Mutating an antibody Fv against a bacterial DUF305 domain-containing protein

Target: MRSLILIALVAAGPAFAQMDHSGHGPSAGSGSSLAYEEANRAMHEAMSVPLTGDADVDFMRSMIPHHEGAVAMARVALEHGSDPEVRKLAEEVIQAQEAEIAFMKDWLTRHGH

Starting Fv: VH: QVQLVQSGAEVKKPGSSVKVSCKASGGSLSKFVLSWVRQAPGQGLEWMGWILPKNGITNYAQKFQGRVIITADESSNTAYMELNSLKSEDTAVYYCAKLGWTFDRSEGGTITYFRMIWGQGTMVTVSS VL: DIVLTQTPLSLPVSLGDQASISCRSSQSLLDEYRGNPLHWYLQKPGQSPKLLIYKVSNRASGVPDRFSGSGSGTDFTLKISRVEAEDLGVYFCSQVNEYLRATFGAGTKLELK

Predicted structure:
Amino acid sequence: MRSLILIALVAAGPAFAQMDHSGHGPSAGSGSSLAYEEANRAMHEAMSVPLTGDADVDFMRSMIPHHEGAVAMARVALEHGSDPEVRKLAEEVIQAQEAEIAFMKDWLTRHGH
Amino acid sequence: QVQLVQSGAEVKKPGSSVKVSCKASGGSLSKFVLSWVRQAPGQGLEWMGWILPKNGITNYAQKFQGRVIITADESSNTAYMELNSLKSEDTAVYYCAKLGWTFDRSEGGTITYFRMIWGQGTMVTVSS
Amino acid sequence: DIVLTQTPLSLPVSLGDQASISCRSSQSLLDEYRGNPLHWYLQKPGQSPKLLIYKVSNRASGVPDRFSGSGSGTDFTLKISRVEAEDLGVYFCSQVNEYLRATFGAGTKLELK
Repeated sequence: MRSLILIALVAAGPAFAQMDHSGHGPSAGSGSSLAYEEANRAMHEAMSVPLTGDADVDFMRSMIPHHEGAVAMARVALEHGSDPEVRKLAEEVIQAQEAEIAFMKDWLTRHGH
Repeated sequence: QVQLVQSGAEVKKPGSSVKVSCKASGGSLSKFVLSWVRQAPGQGLEWMGWILPKNGITNYAQKFQGRVIITADESSNTAYMELNSLKSEDTAVYYCAKLGWTFDRSEGGTITYFRMIWGQGTMVTVSS
Repeated sequence: DIVLTQTPLSLPVSLGDQASISCRSSQSLLDEYRGNPLHWYLQKPGQSPKLLIYKVSNRASGVPDRFSGSGSGTDFTLKISRVEAEDLGVYFCSQVNEYLRATFGAGTKLELK
């Protein structure tokens, strides 16, 4: 069963409006910045699973949310980005890592996890 | 414009094995997930498994686990499906298919997969 | 193990008729990341399947606009507004799950009366 890690709808928070030091105005209105921040937050939350002490199981359980985070960031790049080389890289990340996620989930299921 | 060309028809005896090839042209096999699907005469389509040729990982349908081996040879741009311990009910046309996908910005960035391009099929007949 | 049930299994028509084919899944296909991954293929006699419609309603390249798809969740429909001779063959619905595994409907044979 695919874990339904619901990426919560991002409500605009005051924390985004406080980024003001980089030589240009706040970028809190950037849809991509908000989307990257949410992808990163969701990834870190999902990676906080207890370790079992089985190195193979722990690798598989940890790498799934890591890969899901990479795919989420690639989706942001495809949604908001325009550079052809960046888009091509994001597409390649999605293609390979979605298949790897599917493999890892199936492996866990076959091994009782 | 990827094209998939499969090996020719085969007649096999029960208990033997068959290895069907699928050669890609117009693109690198390492760039996509390749799927194998079969169709018994007069029947529907049955998914067998897929391979990611870039690193060789596979996923097999439970029905074929232990009997099917899917491989890829990057140097020849060719994938293979080997089915062992053949039975008469394995008589079918065997297809390779490129797993394509699309990204839809209007739905919050959904990614959807489908079999985009199919080989011409390879008839495998298992009879005594 | 998602089962796709197509009705009818045989659909005799006259050229110029409307045609409607149903596909029902044993569980909802709706998914936050994948949308509704329900696809339609046409297999003409002696040929391999060809993608007709992907993700419920999107026509593949070169598919005429007389073909349309609709539905959501568990119930999906393919419609042909005006059947032509080149439309004859077997129509399959298919789904692809989060493991990139597929199942197919049994097919609907569109044939002349």

All structures and binding effects here are computed, not measured. Numbering is sequential along each chain; HC and LC mark the antibody's heavy and light chains, and unmarked residues are the target's.

What does HC Val33 to Ala do to the binding strength of the starting design, our first reference? Predicted binding strength decreases. The CDR-H1 valine only grazes Gln95 and Ala99, yet with alanine the complex cannot be modelled reliably. The valine may support the neighbouring loops, but its sparse contacts do not explain the loss.

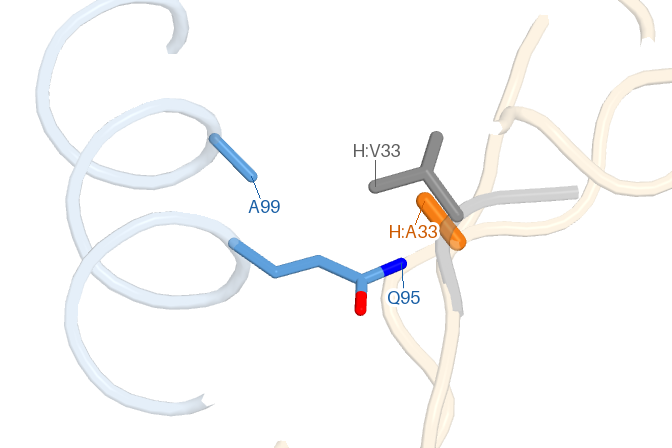
HC Val33 to Ala near Gln95 and Ala99, with the old side chain gray, the new one orange and target residues blue. The close-ups each come from a single predicted structure, whose polar contacts are dashed; a bond that most other predictions lack is treated as absent in the text.

Does a variant with HC Arg105 to Leu, HC Ile111 to Asp and LC Arg101 to Tyr gain or lose affinity? Neither; predicted affinity is about the same, and the reference stands. In CDR-H3, HC Leu105 still touches Glu79 but gives up a hydrogen bond to the Leu78 backbone and an unfavorable approach to Arg87. HC Asp111 trades packing against Arg75 and Ile94 for a salt bridge to Arg75, close to the like-charged Glu98. LC Tyr101 forfeits a salt bridge to Asp106. Gains and losses may cancel.

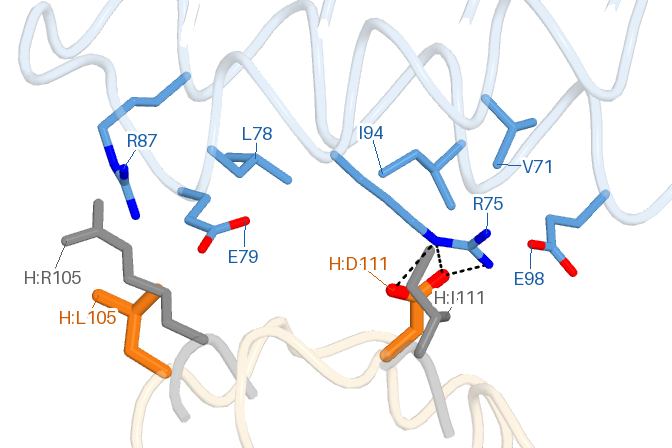
HC Ile111 to Asp and HC Arg105 to Leu among Arg75, Glu79, Ile94 and Glu98.

How do HC Thr110 to Tyr and LC Tyr33 to Ser change affinity? They are predicted to raise it, and this variant becomes the reference. Where threonine only brushed Arg75, HC Tyr110 lies against Arg75 and Glu79 and hydrogen-bonds to the latter. LC Ser33, in CDR-L1, drops the tyrosine's contacts with Ile5, Ile7 and Arg75. The antibody also shifts, HC Arg105 losing its contacts and HC Thr112 gaining a hydrogen bond to Arg75, so neither mutation can take sole credit.

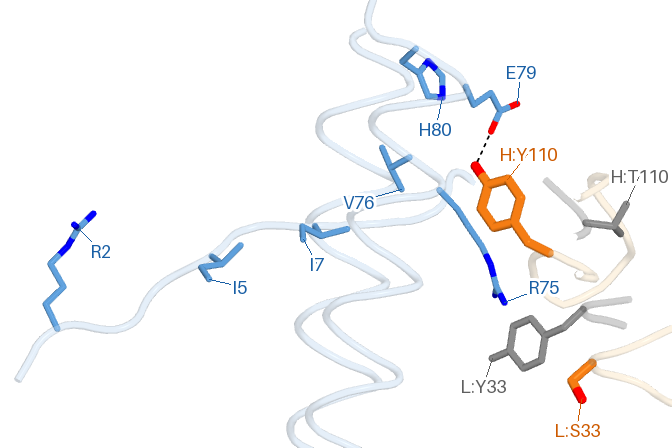
LC Tyr33 to Ser and HC Thr110 to Tyr with Ile5, Ile7, Arg75 and Glu79.

HC Trp101 to Leu: keep or toss? Keep; modelled binding improves, giving a new reference. The CDR-H3 tryptophan touched Leu78, Glu91 and Ile94 and hydrogen-bonded to Gln95. Leucine nestles against Glu91, Ile94 and Gln95, while HC Phe103 and HC Arg105 regain contact with Glu79. A smaller hydrophobic side chain probably lets the loop settle against these helices, which would outweigh the lost hydrogen bond.

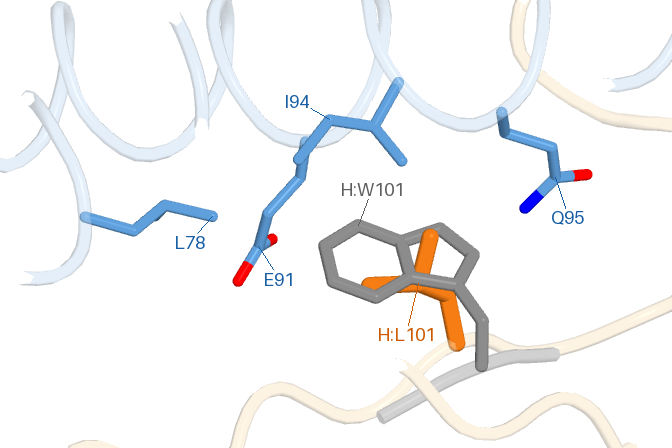
HC Trp101 to Leu beside Leu78, Glu91, Ile94 and Gln95.

Does a variant with HC Leu52 to Trp, HC Ile57 to Val and LC Tyr99 to Leu outperform the reference? No; it is predicted to underperform by a wide margin. In CDR-H2, HC Trp52 keeps Ala96 and Ala99 but reaches Gln95 instead of Glu100, and the shorter HC Val57 holds Phe103 but also loses Glu100. LC Leu99 retains Ala102 and Lys105. Tryptophan may be too bulky for the alanine patch, though this step cannot isolate it.

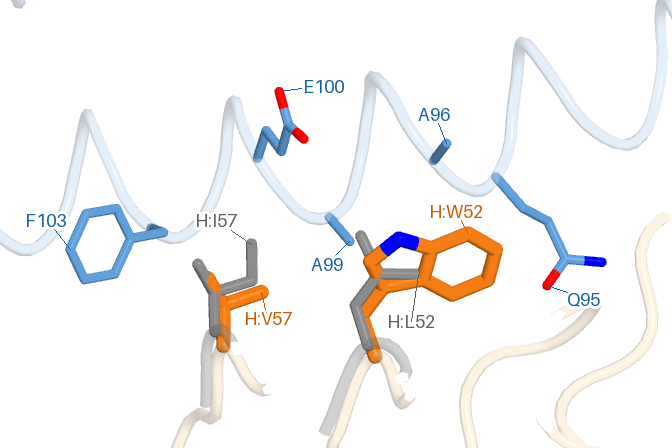
HC Leu52 to Trp and HC Ile57 to Val facing Ala96, Ala99, Glu100 and Phe103.

True or false: HC Ile57 to Trp, HC Arg105 to Gln and HC Ile111 to Gln together strengthen binding. False; computed binding gets much weaker. HC Trp57 keeps Phe103 but loses Glu100, and a new salt bridge from HC Lys54 to Glu100 replaces the hydrogen bond from HC Asn55. Neither glutamine holds the target, removing backbone hydrogen bonds to Glu79 and Gly81 and packing against Arg75 and Ile94. Loosening two loops at once is a likely cause.

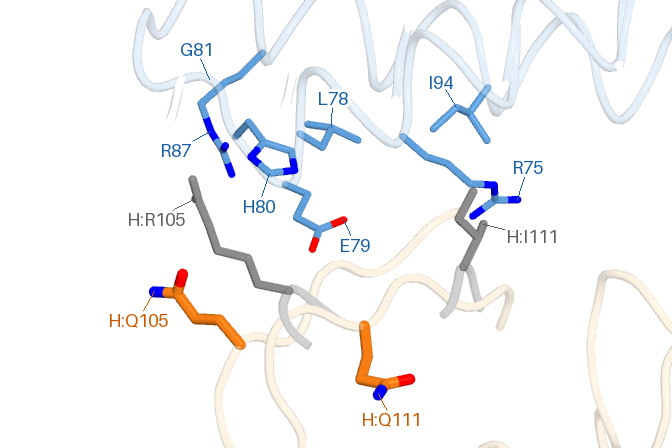
HC Arg105 to Gln and HC Ile111 to Gln near Arg75, Glu79, Gly81 and Ile94.

Identify the impact of HC Leu52 to Ile with LC Glu32 to Gln. Expected binding strength falls sharply. Leucine spanned Ala96, Ala99 and Glu100, whereas isoleucine reaches only Ala99. The antibody moves, HC Trp50 leaves Ala99, and HC Asn55 and HC Ile57 leave Glu100. The LC mutation removes just a faint touch on Arg2, so suspicion falls on isoleucine, whose branch nearer the backbone may fit poorly.

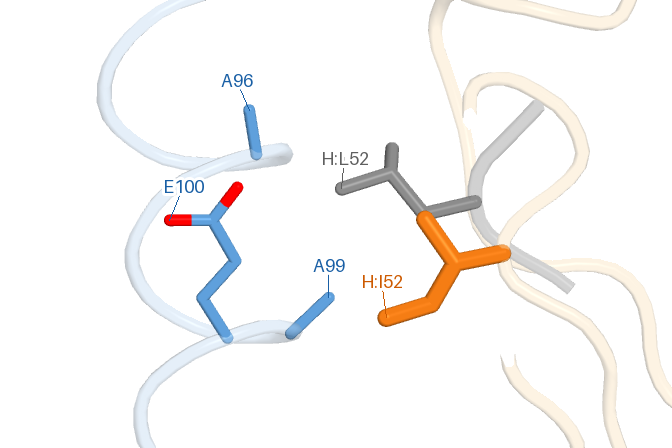
HC Leu52 to Ile opposite Ala96, Ala99 and Glu100.

Is affinity gained or lost with HC Val33 to His, HC Gly100 to Glu and HC Phe103 to Val? Much is lost in the prediction, which finds no dependable binding arrangement. In the reference, HC Val33 meets Gln95 through packing and a backbone hydrogen bond, HC Gly100 skirts the same residue, and HC Phe103 covers Leu78 and Glu79. Crowding around Gln95 and loss of the ring are both plausible causes.

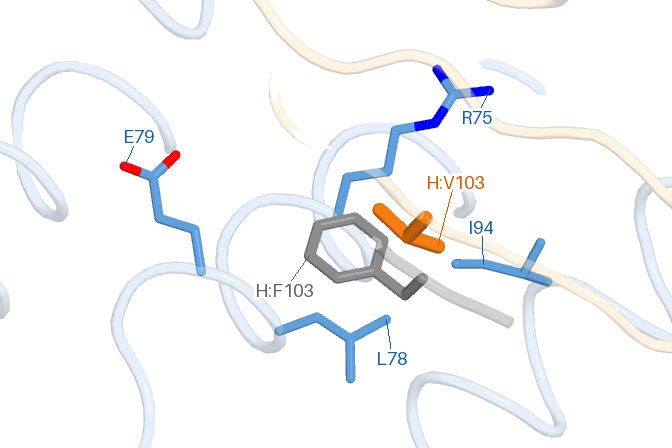
HC Phe103 to Val near Arg75, Leu78, Glu79 and Ile94.

How does affinity respond to HC Lys31 to Arg and LC Tyr99 to Phe? It is predicted to stay about the same, so neither is retained. In CDR-H1, arginine preserves the salt bridge to Glu92 but approaches the positive Lys88. In CDR-L3, phenylalanine rests against Ala102 and Lys105 as tyrosine did, suggesting the hydroxyl is dispensable.

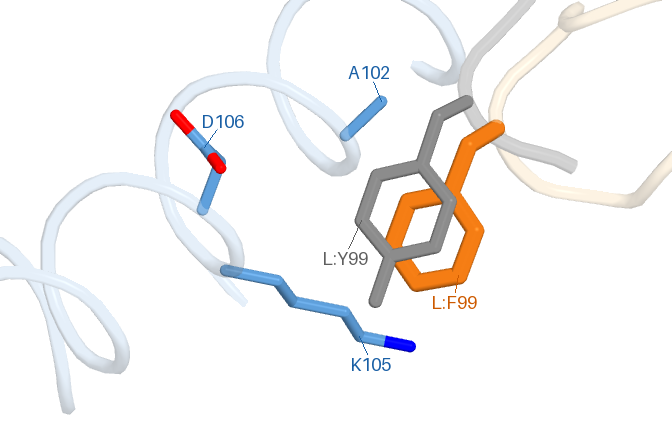
LC Tyr99 to Phe alongside Ala102, Lys105 and Asp106.

HC Leu29 to Ile, HC Arg115 to Phe and LC Ser33 to Tyr: keep or toss? Keep; predicted binding improves, and this becomes the reference. Neither HC position holds the target before or after, and LC Tyr33, restoring the starting residue, merely skims Arg75 as serine did. The contacts do not explain the gain; an effect on loop shape is possible.

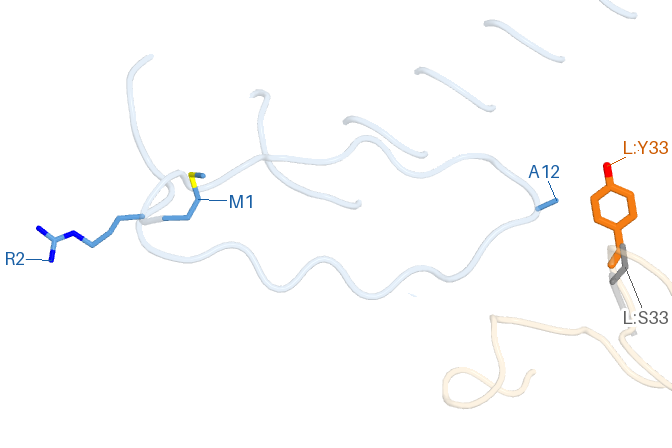
LC Ser33 to Tyr with Met1, Arg2 and Ala12.

Is it correct to say that HC Leu101 to Tyr outperforms the reference? Incorrect; modelled binding is far weaker. Tyrosine hydrogen-bonds to the Glu91 backbone and still touches Gln95, but loses leucine's packing against Glu91 and Ile94, while HC Tyr113 comes away from Gln95. As with tryptophan, a large ring seems to fit less well than leucine, even when it offers a hydrogen bond.

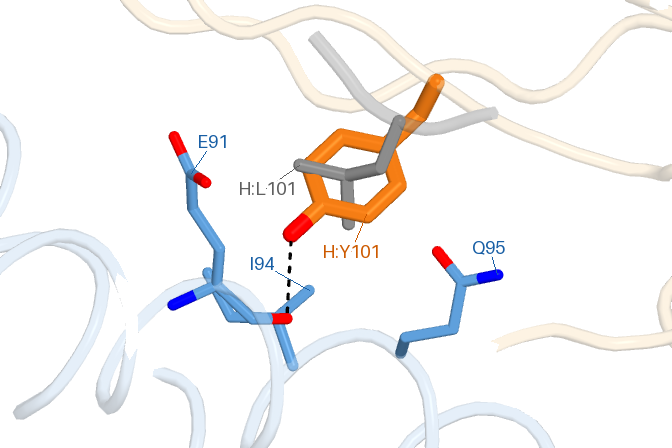
HC Leu101 to Tyr beside Glu91, Ile94 and Gln95.

True or false: HC Lys54 to Arg strengthens binding. False; computed binding is essentially unchanged, and lysine stays. This CDR-H2 lysine has no lasting target contact, and arginine only grazes Ala96, apparently too little to matter.

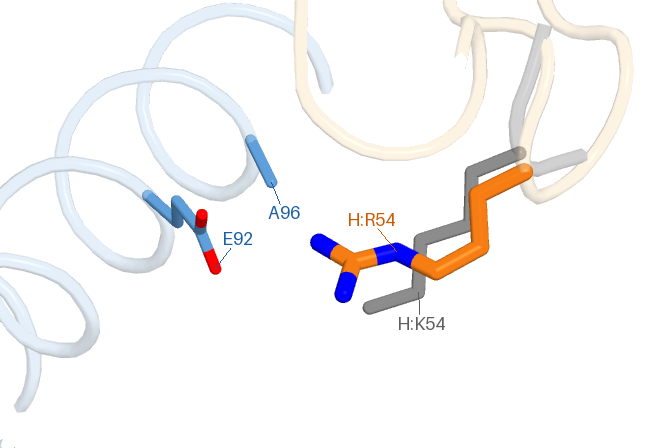
HC Lys54 to Arg near Glu92 and Ala96.

What is the effect of HC Tyr113 to Ser on binding strength? A large decrease is predicted. The CDR-H3 tyrosine lies across Gln95 and Glu98 and hydrogen-bonds to Glu98; serine has a hydroxyl too, but reaches neither. HC Val33 also loses Gln95 and HC Leu101 loses Glu91, suggesting that the ring braces its neighbours.

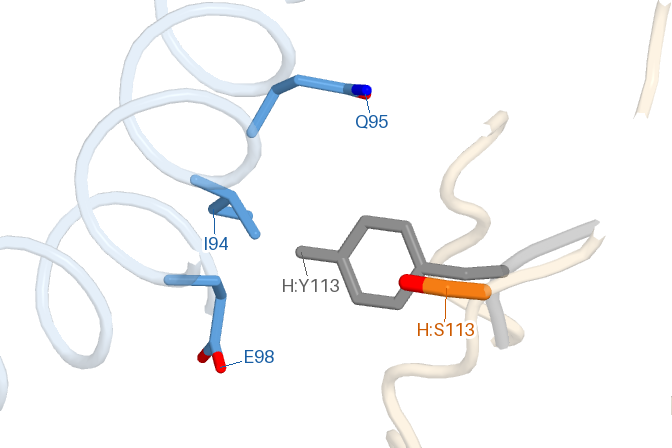
HC Tyr113 to Ser with Ile94, Gln95 and Glu98.

Does combining HC Gly100 to Asp, HC Leu101 to Ile and HC Tyr113 to Asn gain or lose affinity? It loses predicted affinity, and the reference stands. HC Asp100, like glycine, hardly meets Gln95. HC Ile101 keeps Glu91 and Ile94 but releases Gln95, and HC Asn113 only brushes Gln95 and Glu98, without the hydrogen bond. A thinner grip on this helix probably contributes, though the mutations cannot be separated.

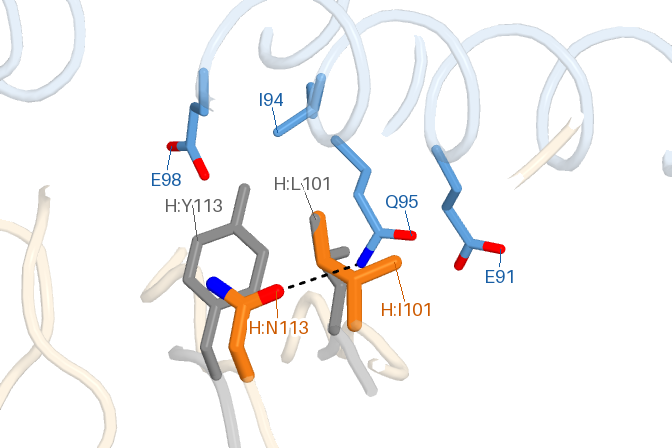
HC Leu101 to Ile and HC Tyr113 to Asn facing Glu91, Ile94, Gln95 and Glu98.

The best design overall carries four HC mutations: Leu29 to Ile, Trp101 to Leu, Thr110 to Tyr and Arg115 to Phe. It is predicted to bind far better than the start, with moderate confidence in the modelled interface, where HC Tyr110 no longer shows its earlier contacts.

Final Fv: VH: QVQLVQSGAEVKKPGSSVKVSCKASGGSISKFVLSWVRQAPGQGLEWMGWILPKNGITNYAQKFQGRVIITADESSNTAYMELNSLKSEDTAVYYCAKLGLTFDRSEGGYITYFFMIWGQGTMVTVSS VL: DIVLTQTPLSLPVSLGDQASISCRSSQSLLDEYRGNPLHWYLQKPGQSPKLLIYKVSNRASGVPDRFSGSGSGTDFTLKISRVEAEDLGVYFCSQVNEYLRATFGAGTKLELK

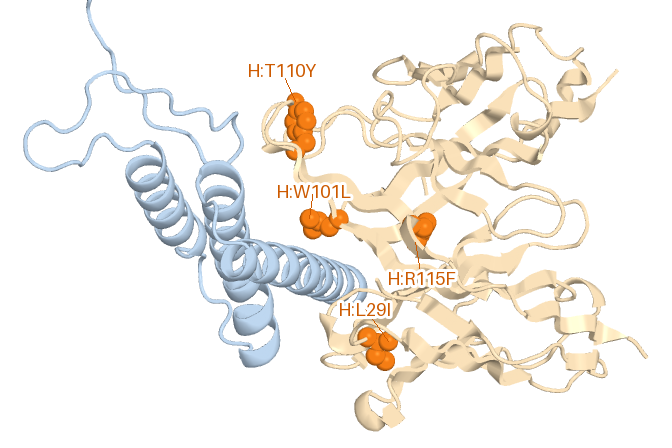
The whole final complex, with the target pale blue, the antibody pale orange and side chains that differ from the start as orange spheres.

The predictions favor close packing around Glu91, Ile94, Gln95 and Glu98. Single mutations give the clearest evidence: leucine rather than a large aromatic at HC 101, tyrosine rather than serine at HC 113, and valine rather than alanine at HC 33. Combined mutations suggest, less firmly, keeping HC Leu52 over Ala96 and Ala99, HC Ile57 against Glu100 and Phe103, and HC Phe103 over Leu78 and Glu79. Either lysine or arginine at HC 31 pairs with Glu92, and either tyrosine or phenylalanine at LC 99 covers Ala102 and Lys105. The models discourage reshaping HC 52 and 57, stripping the contacts of HC 105 and 111 together, and trading snug packing for a lone hydrogen bond.